# A nanobody against a lipoate–protein ligase

An exposed phenylalanine marks this site on a lipoate–protein ligase from the TACK group of archaea. It sits on a strand, with an aspartate and a tyrosine nearby. The binder is a nanobody of 113 residues.

Target sequence: MRRTSMGKTLKVEMTMNVSEGRIVNVTISGDFFAYPSETLEELELEIRGKTVEEALKIIDDYEGRVKLVGASLQDVKQLIQQAGREKPDRKSPA

Starting nanobody: QVQLQESGGGLVQAGGSLRLSCAASGNTSSVKDLGWYRQAPGKEREFVAAITYDGDTLYADSVKGRFTISRDNAKNTVYLQMNSLKPEDTAVYYCASGLRGYWGQGTQVTVSS

This is the structural model for those sequences.
Amino acid sequence: MRRTSMGKTLKVEMTMNVSEGRIVNVTISGDFFAYPSETLEELELEIRGKTVEEALKIIDDYEGRVKLVGASLQDVKQLIQQAGREKPDRKSPA
Amino acid sequence: QVQLQESGGGLVQAGGSLRLSCAASGNTSSVKDLGWYRQAPGKEREFVAAITYDGDTLYADSVKGRFTISRDNAKNTVYLQMNSLKPEDTAVYYCASGLRGYWGQGTQVTVSS
Repeated sequence: MRRTSMGKTLKVEMTMNVSEGRIVNVTISGDFFAYPSETLEELELEIRGKTVEEALKIIDDYEGRVKLVGASLQDVKQLIQQAGREKPDRKSPA
Repeated sequence: QVQLQESGGGLVQAGGSLRLSCAASGNTSSVKDLGWYRQAPGKEREFVAAITYDGDTLYADSVKGRFTISRDNAKNTVYLQMNSLKPEDTAVYYCASGLRGYWGQGTQVTVSS
């Protein structure tokens, strides 16, 4: 199921297998520069198949390996955590 | 699809200045944040400077105070003003996106003593 969470300069789009609680895919985008950008893509790939809790630990391992300008990896963690709690982008009427 | 094109490289005497440009074309809404890397012969590629769409900047310690990154958002273009150039600044300079791994072809900067 696709989910989106947004911050000041960041957007996280995340597809989850809800029954297993695992991340299928994640895209991190927004108004920031990742240095190196390849390492941010490696992070996106590494958290595929993981739970949200596992993904947060993996992101911590990237703190010394990629630098963000205009954002932070803590912001990324918060948005992933928020997306893990959000309902799918297509909502049922209440 | 995004294309990044560098220009402005050349030969300059130590203490001189050059201004590099990086023009982005194609689907530029996905690559608003740009920066510069450089690679000297026999060395690893190193980060030089980056600028976000909103104007936040980061510089490598080796270029702080000498290089200035700026942007013209209307032209999708980023500039690197390089002052007080040293022979150790000699390298191929690459423009790169902060997301999605787009790279230019590089422009040679040669600083002679």

Every structure and outcome here comes from computation, and none from an assay. Nanobody numbering is sequential along the chain.

At the start, binder D33, Y37 and A50 gather around target F33. CDR2 reaches target D31, K67 and V69, while CDR3 meets target I28, F32, A34, E41 and E44. Each candidate is built from the running best and compared with it.

## L34->M

The predicted interface is far better with L34->M. This CDR1 residue only grazes target F33, both before and after, but binder A96 now packs against that ring. The flexible methionine may let its neighbours settle around F33. This candidate becomes the running best.

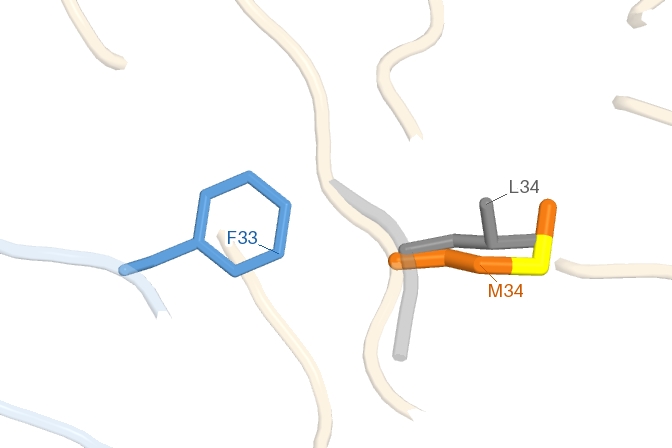
L34->M near target F33, with the old binder laid onto the new pose, the old side chain gray, the new one orange and target residues blue. Throughout, dashed lines are the polar contacts of just the one model drawn; the text counts only contacts that most of the models share.

## T57->I

With T57->I, the binder is expected to bind much less tightly. In CDR2, threonine and isoleucine both just brush target V69, so the contacts do not explain the loss. T57 stays.

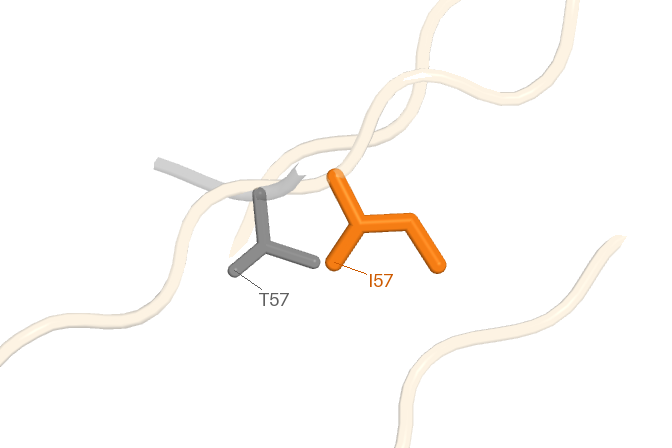
T57->I, with no target residue close enough to draw.

## G35->S and A96->N

Under G35->S and A96->N, the modelled interface becomes far weaker, and no reliable pose emerges. G35 in CDR1 lay at the edge of target F33, and A96 in CDR3 packed against it. Larger, polar groups may crowd the ring, though neither mutation can be blamed individually. Both are dropped.

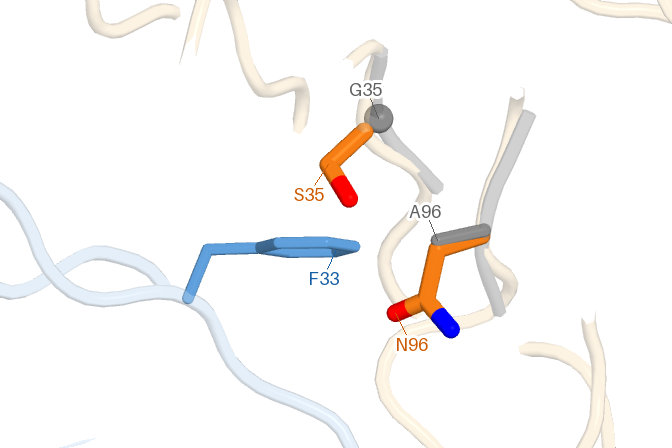
G35->S and A96->N near target F33, with the variant laid onto the earlier pose.

## Y59->W

With Y59->W, the binder's predicted hold loosens sharply. Either ring at this CDR2 position makes only slight contact with target Y35. Binder K64 moves away from target K67, but separating like charges should help, so the loss is unexplained. Y59 stays.

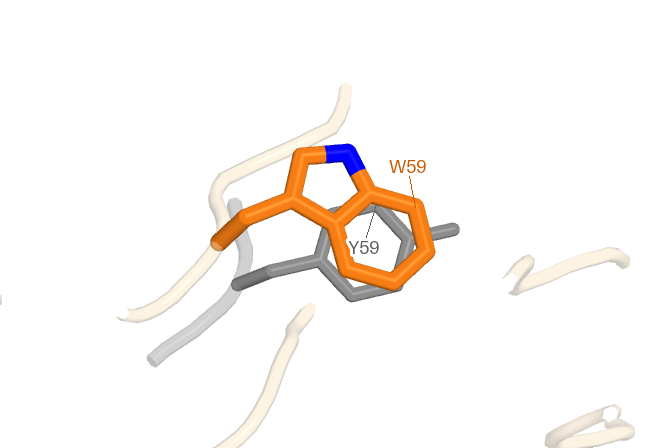
Y59->W, with no target residue within drawing range.

## T57->L

The T57->L candidate is predicted to associate far less readily than the running best. The light touch on target V69 fades, and binder A96 no longer packs on target F33. Since both hydrophobic replacements fare badly, threonine's hydroxyl or small size may support CDR2. T57 is retained.

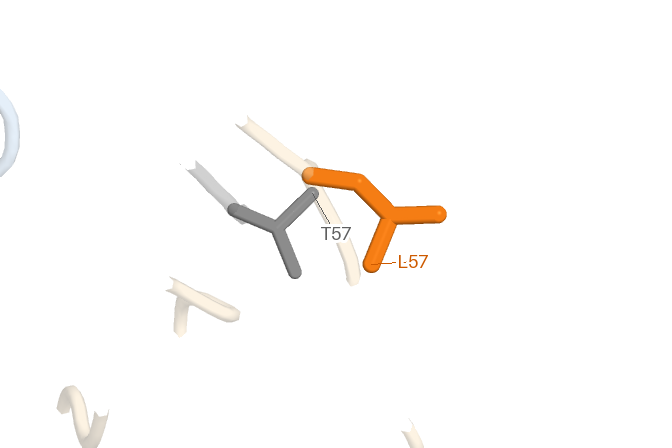
T57->L, shown without target residues because none is near enough.

## R100->G

The computed interface for R100->G is far worse. This CDR3 arginine packed on target T27 and S29, hydrogen-bonded to the backbone of I28 and formed a salt bridge with E44. Glycine keeps no steady contact, and binder D33 also loses target D31. Arginine's reach and charge appear to anchor the loop, and it stays.

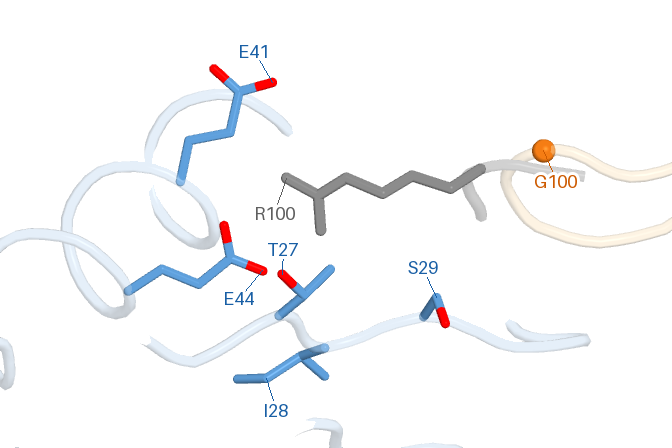
R100->G with target T27, I28, S29, E41 and E44.

## G98->I

With G98->I, much weaker binding is expected, and the complex cannot be placed with confidence. G98 in CDR3 skims target G30 through F33, where a branched side chain probably has no room. The mutation is discarded.

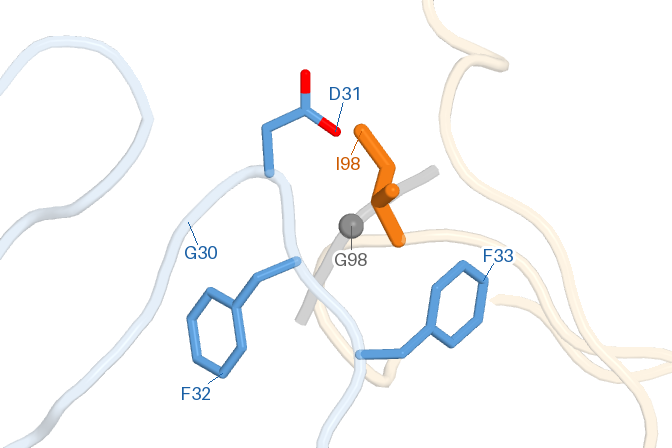
G98->I beside target G30, D31, F32 and F33.

## L58->I

Under L58->I, the predicted interface weakens greatly and the pose becomes uncertain. L58 in CDR2 packed against target Y35, K67 and V69. Isoleucine has the same volume but branches nearer the backbone, which suggests that shape matters here. L58 stays.

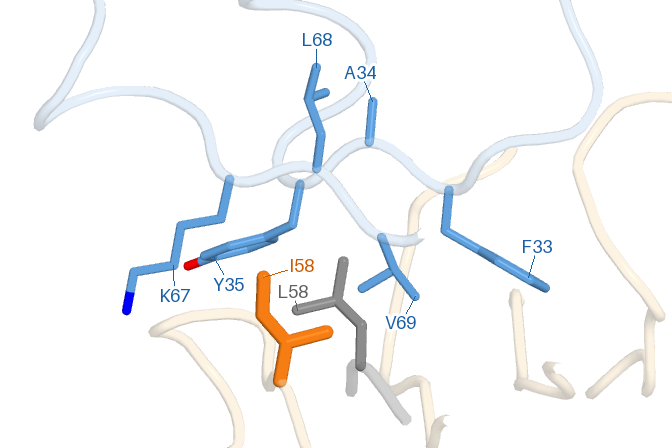
L58->I among target residues including Y35, K67 and V69.

## M34->D and L99->F

With M34->D and L99->F, the modelled hold loosens drastically, leaving no dependable pose. M34 grazed target F33, while L99 in CDR3 packed on target F32 and made backbone hydrogen bonds with G30 and F32. Position 34 usually points into a nanobody's core, where a charge would be costly, but the two effects cannot be separated. Neither mutation is kept.

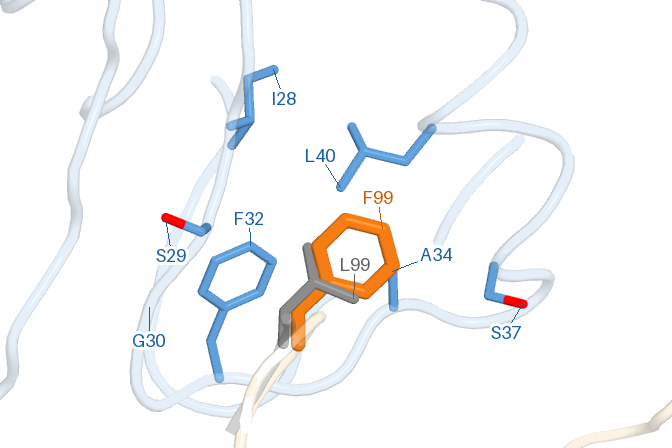
L99->F near target G30, F32 and L40.

## L99->G

The L99->G candidate is expected to associate much less readily, and its pose is unresolved. Glycine could still form leucine's backbone bonds, but it cannot cover target F32 and makes the loop more flexible. A side chain probably helps hold this backbone pairing in place. The running best stands.

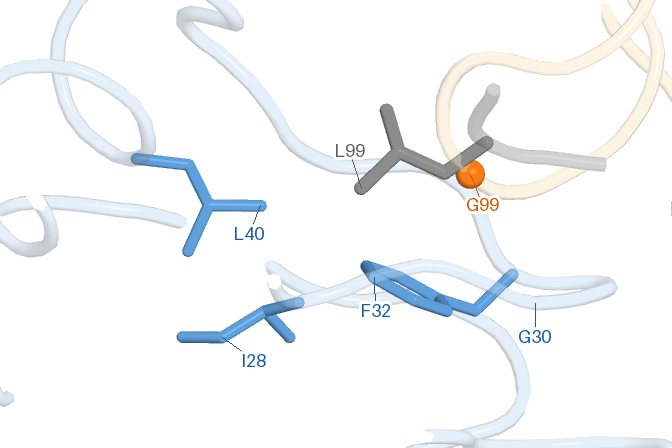
L99->G with target I28, G30, F32 and L40.

## Y59->F

The predicted interface is far worse with Y59->F. The marginal contact with target Y35 persists, while binder A96 loses its packing on target F33. Phenylalanine and tryptophan both lack tyrosine's hydroxyl, which may serve the nanobody's own structure. Y59 is retained.

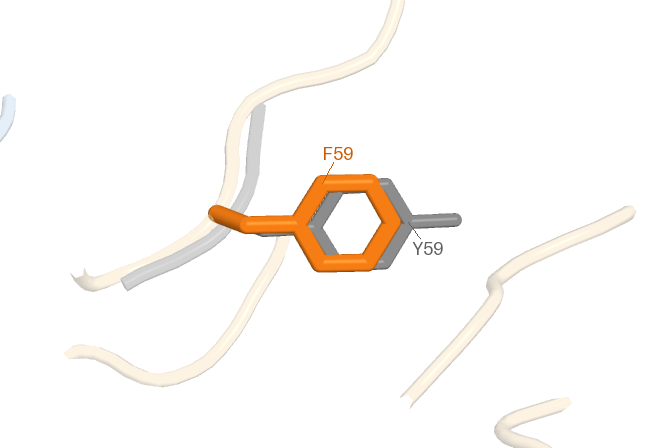
Y59->F, with no target residue near enough to appear.

## G98->L

With G98->L, the binder is expected to bind far less tightly, and no convincing pose forms. Leucine fares like isoleucine, supporting the inference that the close approach to target G30 through F33 needs glycine's small size or backbone freedom. G98 stays.

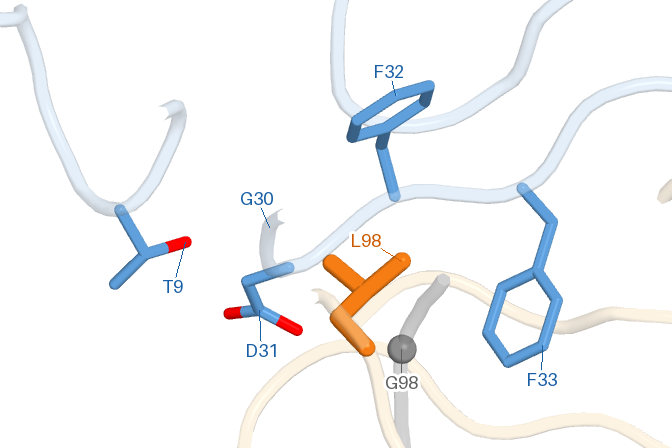
G98->L near target G30, D31, F32 and F33, with the variant laid onto the earlier pose.

## D33->N and L99->Y

Under D33->N and L99->Y, the modelled interface becomes stronger. In CDR1, D33 placed a negative charge beside target D31. Asparagine removes that repulsion, keeps the existing contacts with D31 and F33, and adds a hydrogen bond to the D31 backbone. Y99 preserves leucine's backbone bonds and packing on target F32, and also reaches L40 on a target helix. Either or both may account for the gain. This candidate becomes the running best.

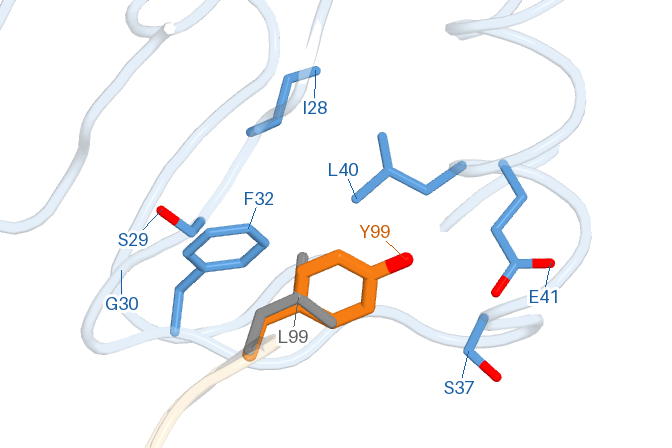
L99->Y near target G30, F32, S37, L40 and E41.

## Y99->V

With Y99->V, the predicted hold loosens. Valine keeps the backbone bonds and still meets target F32 and L40. Binder R100 gains packing on target S29, but binder A96 loses target F33. The smaller side chain probably fills the space less fully, and Y99 stays.

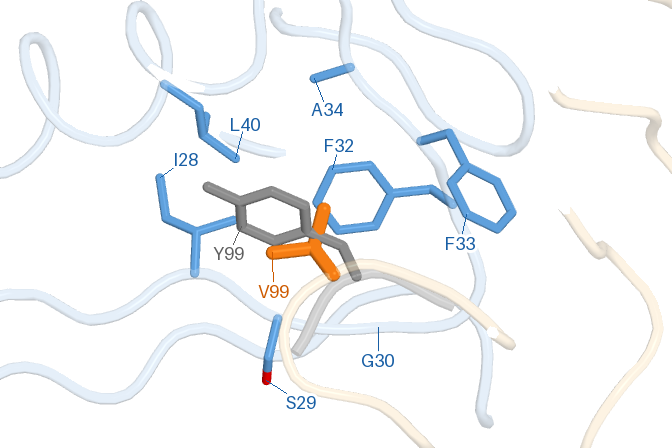
Y99->V with target residues including G30, F32 and L40.

## L58->G

The L58->G candidate is predicted to associate less readily. Glycine only brushes target Y35 and V69 and loses K67. Binder A60 and D61 lose contacts with target Y35, and binder N33 with target F33. New contacts from binder F47 to target S37 and binder A50 to target V69 apparently do not compensate. L58 is retained.

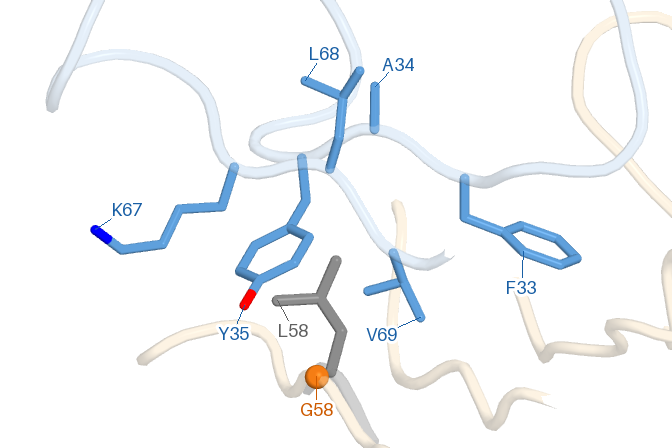
L58->G facing target Y35, K67 and V69.

## R100->Y

The computed interface for R100->Y is worse. Tyrosine packs on target T27 and S29 but gives up the I28 hydrogen bond and the E44 salt bridge. Binder Y99 gains a bond to the backbone of target S37, while binder A96 loses target F33. Packing seems to replace only part of arginine's contribution, so R100 stays.

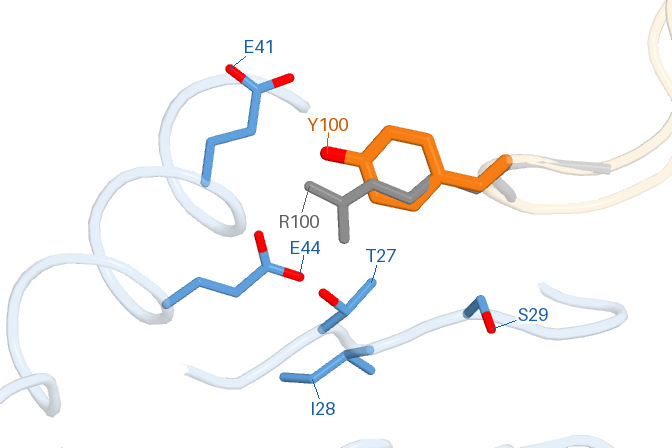
R100->Y with target T27, I28, S29, E41 and E44.

## T52->S and L58->F

With T52->S and L58->F, far weaker binding is expected, with no trustworthy pose. Both original CDR2 residues packed on target V69, and L58 also met Y35 and K67. Serine removes a methyl group while phenylalanine adds bulk, and either could spoil the fit. Both are dropped.

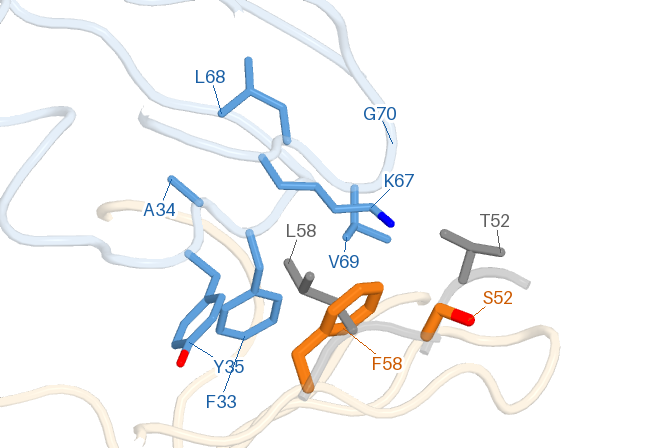
T52->S and L58->F near target Y35, K67 and V69.

## A50->I and Y99->N

Under A50->I and Y99->N, the predicted interface becomes much weaker. I50 in CDR2 keeps alanine's contact with target F33 and adds V69, but binder F47 loses F33 and binder D61 stops packing on target Y35. N99 keeps its contacts with target G30 and F32 and bonds to the I28 backbone, but loses L40. Crowding at F33 or poorer hydrophobic cover could be responsible. Neither mutation is kept.

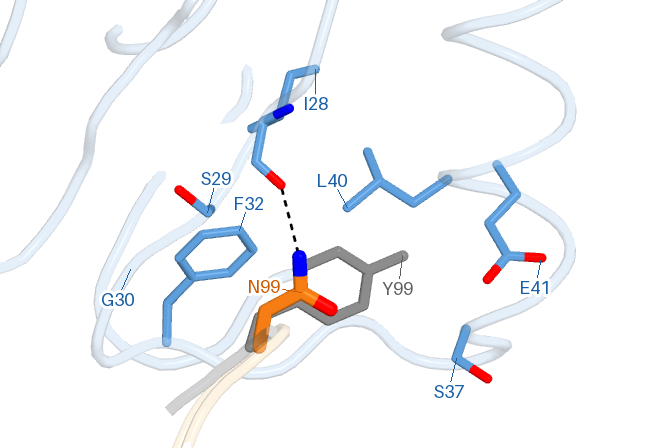
Y99->N near target I28, G30, F32 and L40.

## The overall best design

The best design carries L34->M, D33->N and L99->Y. Its modelled pose is confident, and its predicted interface is far better than that of the starting nanobody.

Final sequence: QVQLQESGGGLVQAGGSLRLSCAASGNTSSVKNMGWYRQAPGKEREFVAAITYDGDTLYADSVKGRFTISRDNAKNTVYLQMNSLKPEDTAVYYCASGYRGYWGQGTQVTVSS

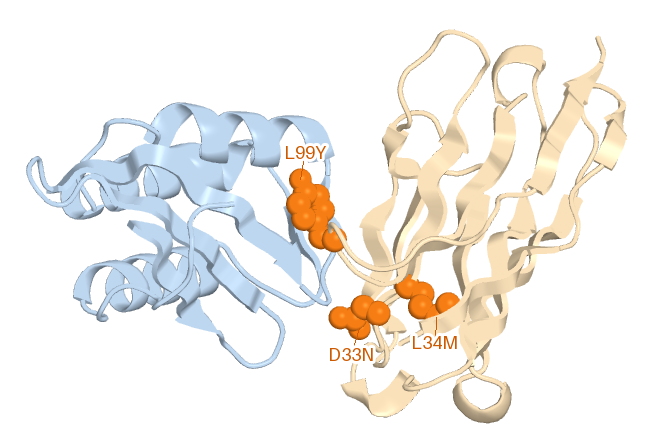
The final complex, with the target pale blue, the binder pale orange and the side chains that differ from the start as orange spheres.

## What this target wants from a binder

The predictions favor a close enclosure of target F33: aromatic Y37 and F47 from the binder's framework, small A50 and A96, and methionine nearby at 34. Binder L58 covers target Y35, K67 and V69, helped by T52 at V69 and by F47, A60 and D61 at Y35.

In CDR3, they favor glycine at 98, a large side chain such as tyrosine at 99 against target F32 and L40, and arginine at 100 to reach target I28 and E44. Neutral N33 appears to suit target D31, although its benefit is seen only together with Y99.

They disfavor bulk at binder position 98, a small side chain at 99, a reshaped one at 58 and loss of the charge at 100. Added bulk or polarity around target F33 is suspect, on evidence from paired mutations only. Binder T57 and Y59 hardly meet the target, yet every replacement tried is predicted to cost a great deal, so a residue with few contacts is not necessarily free to change.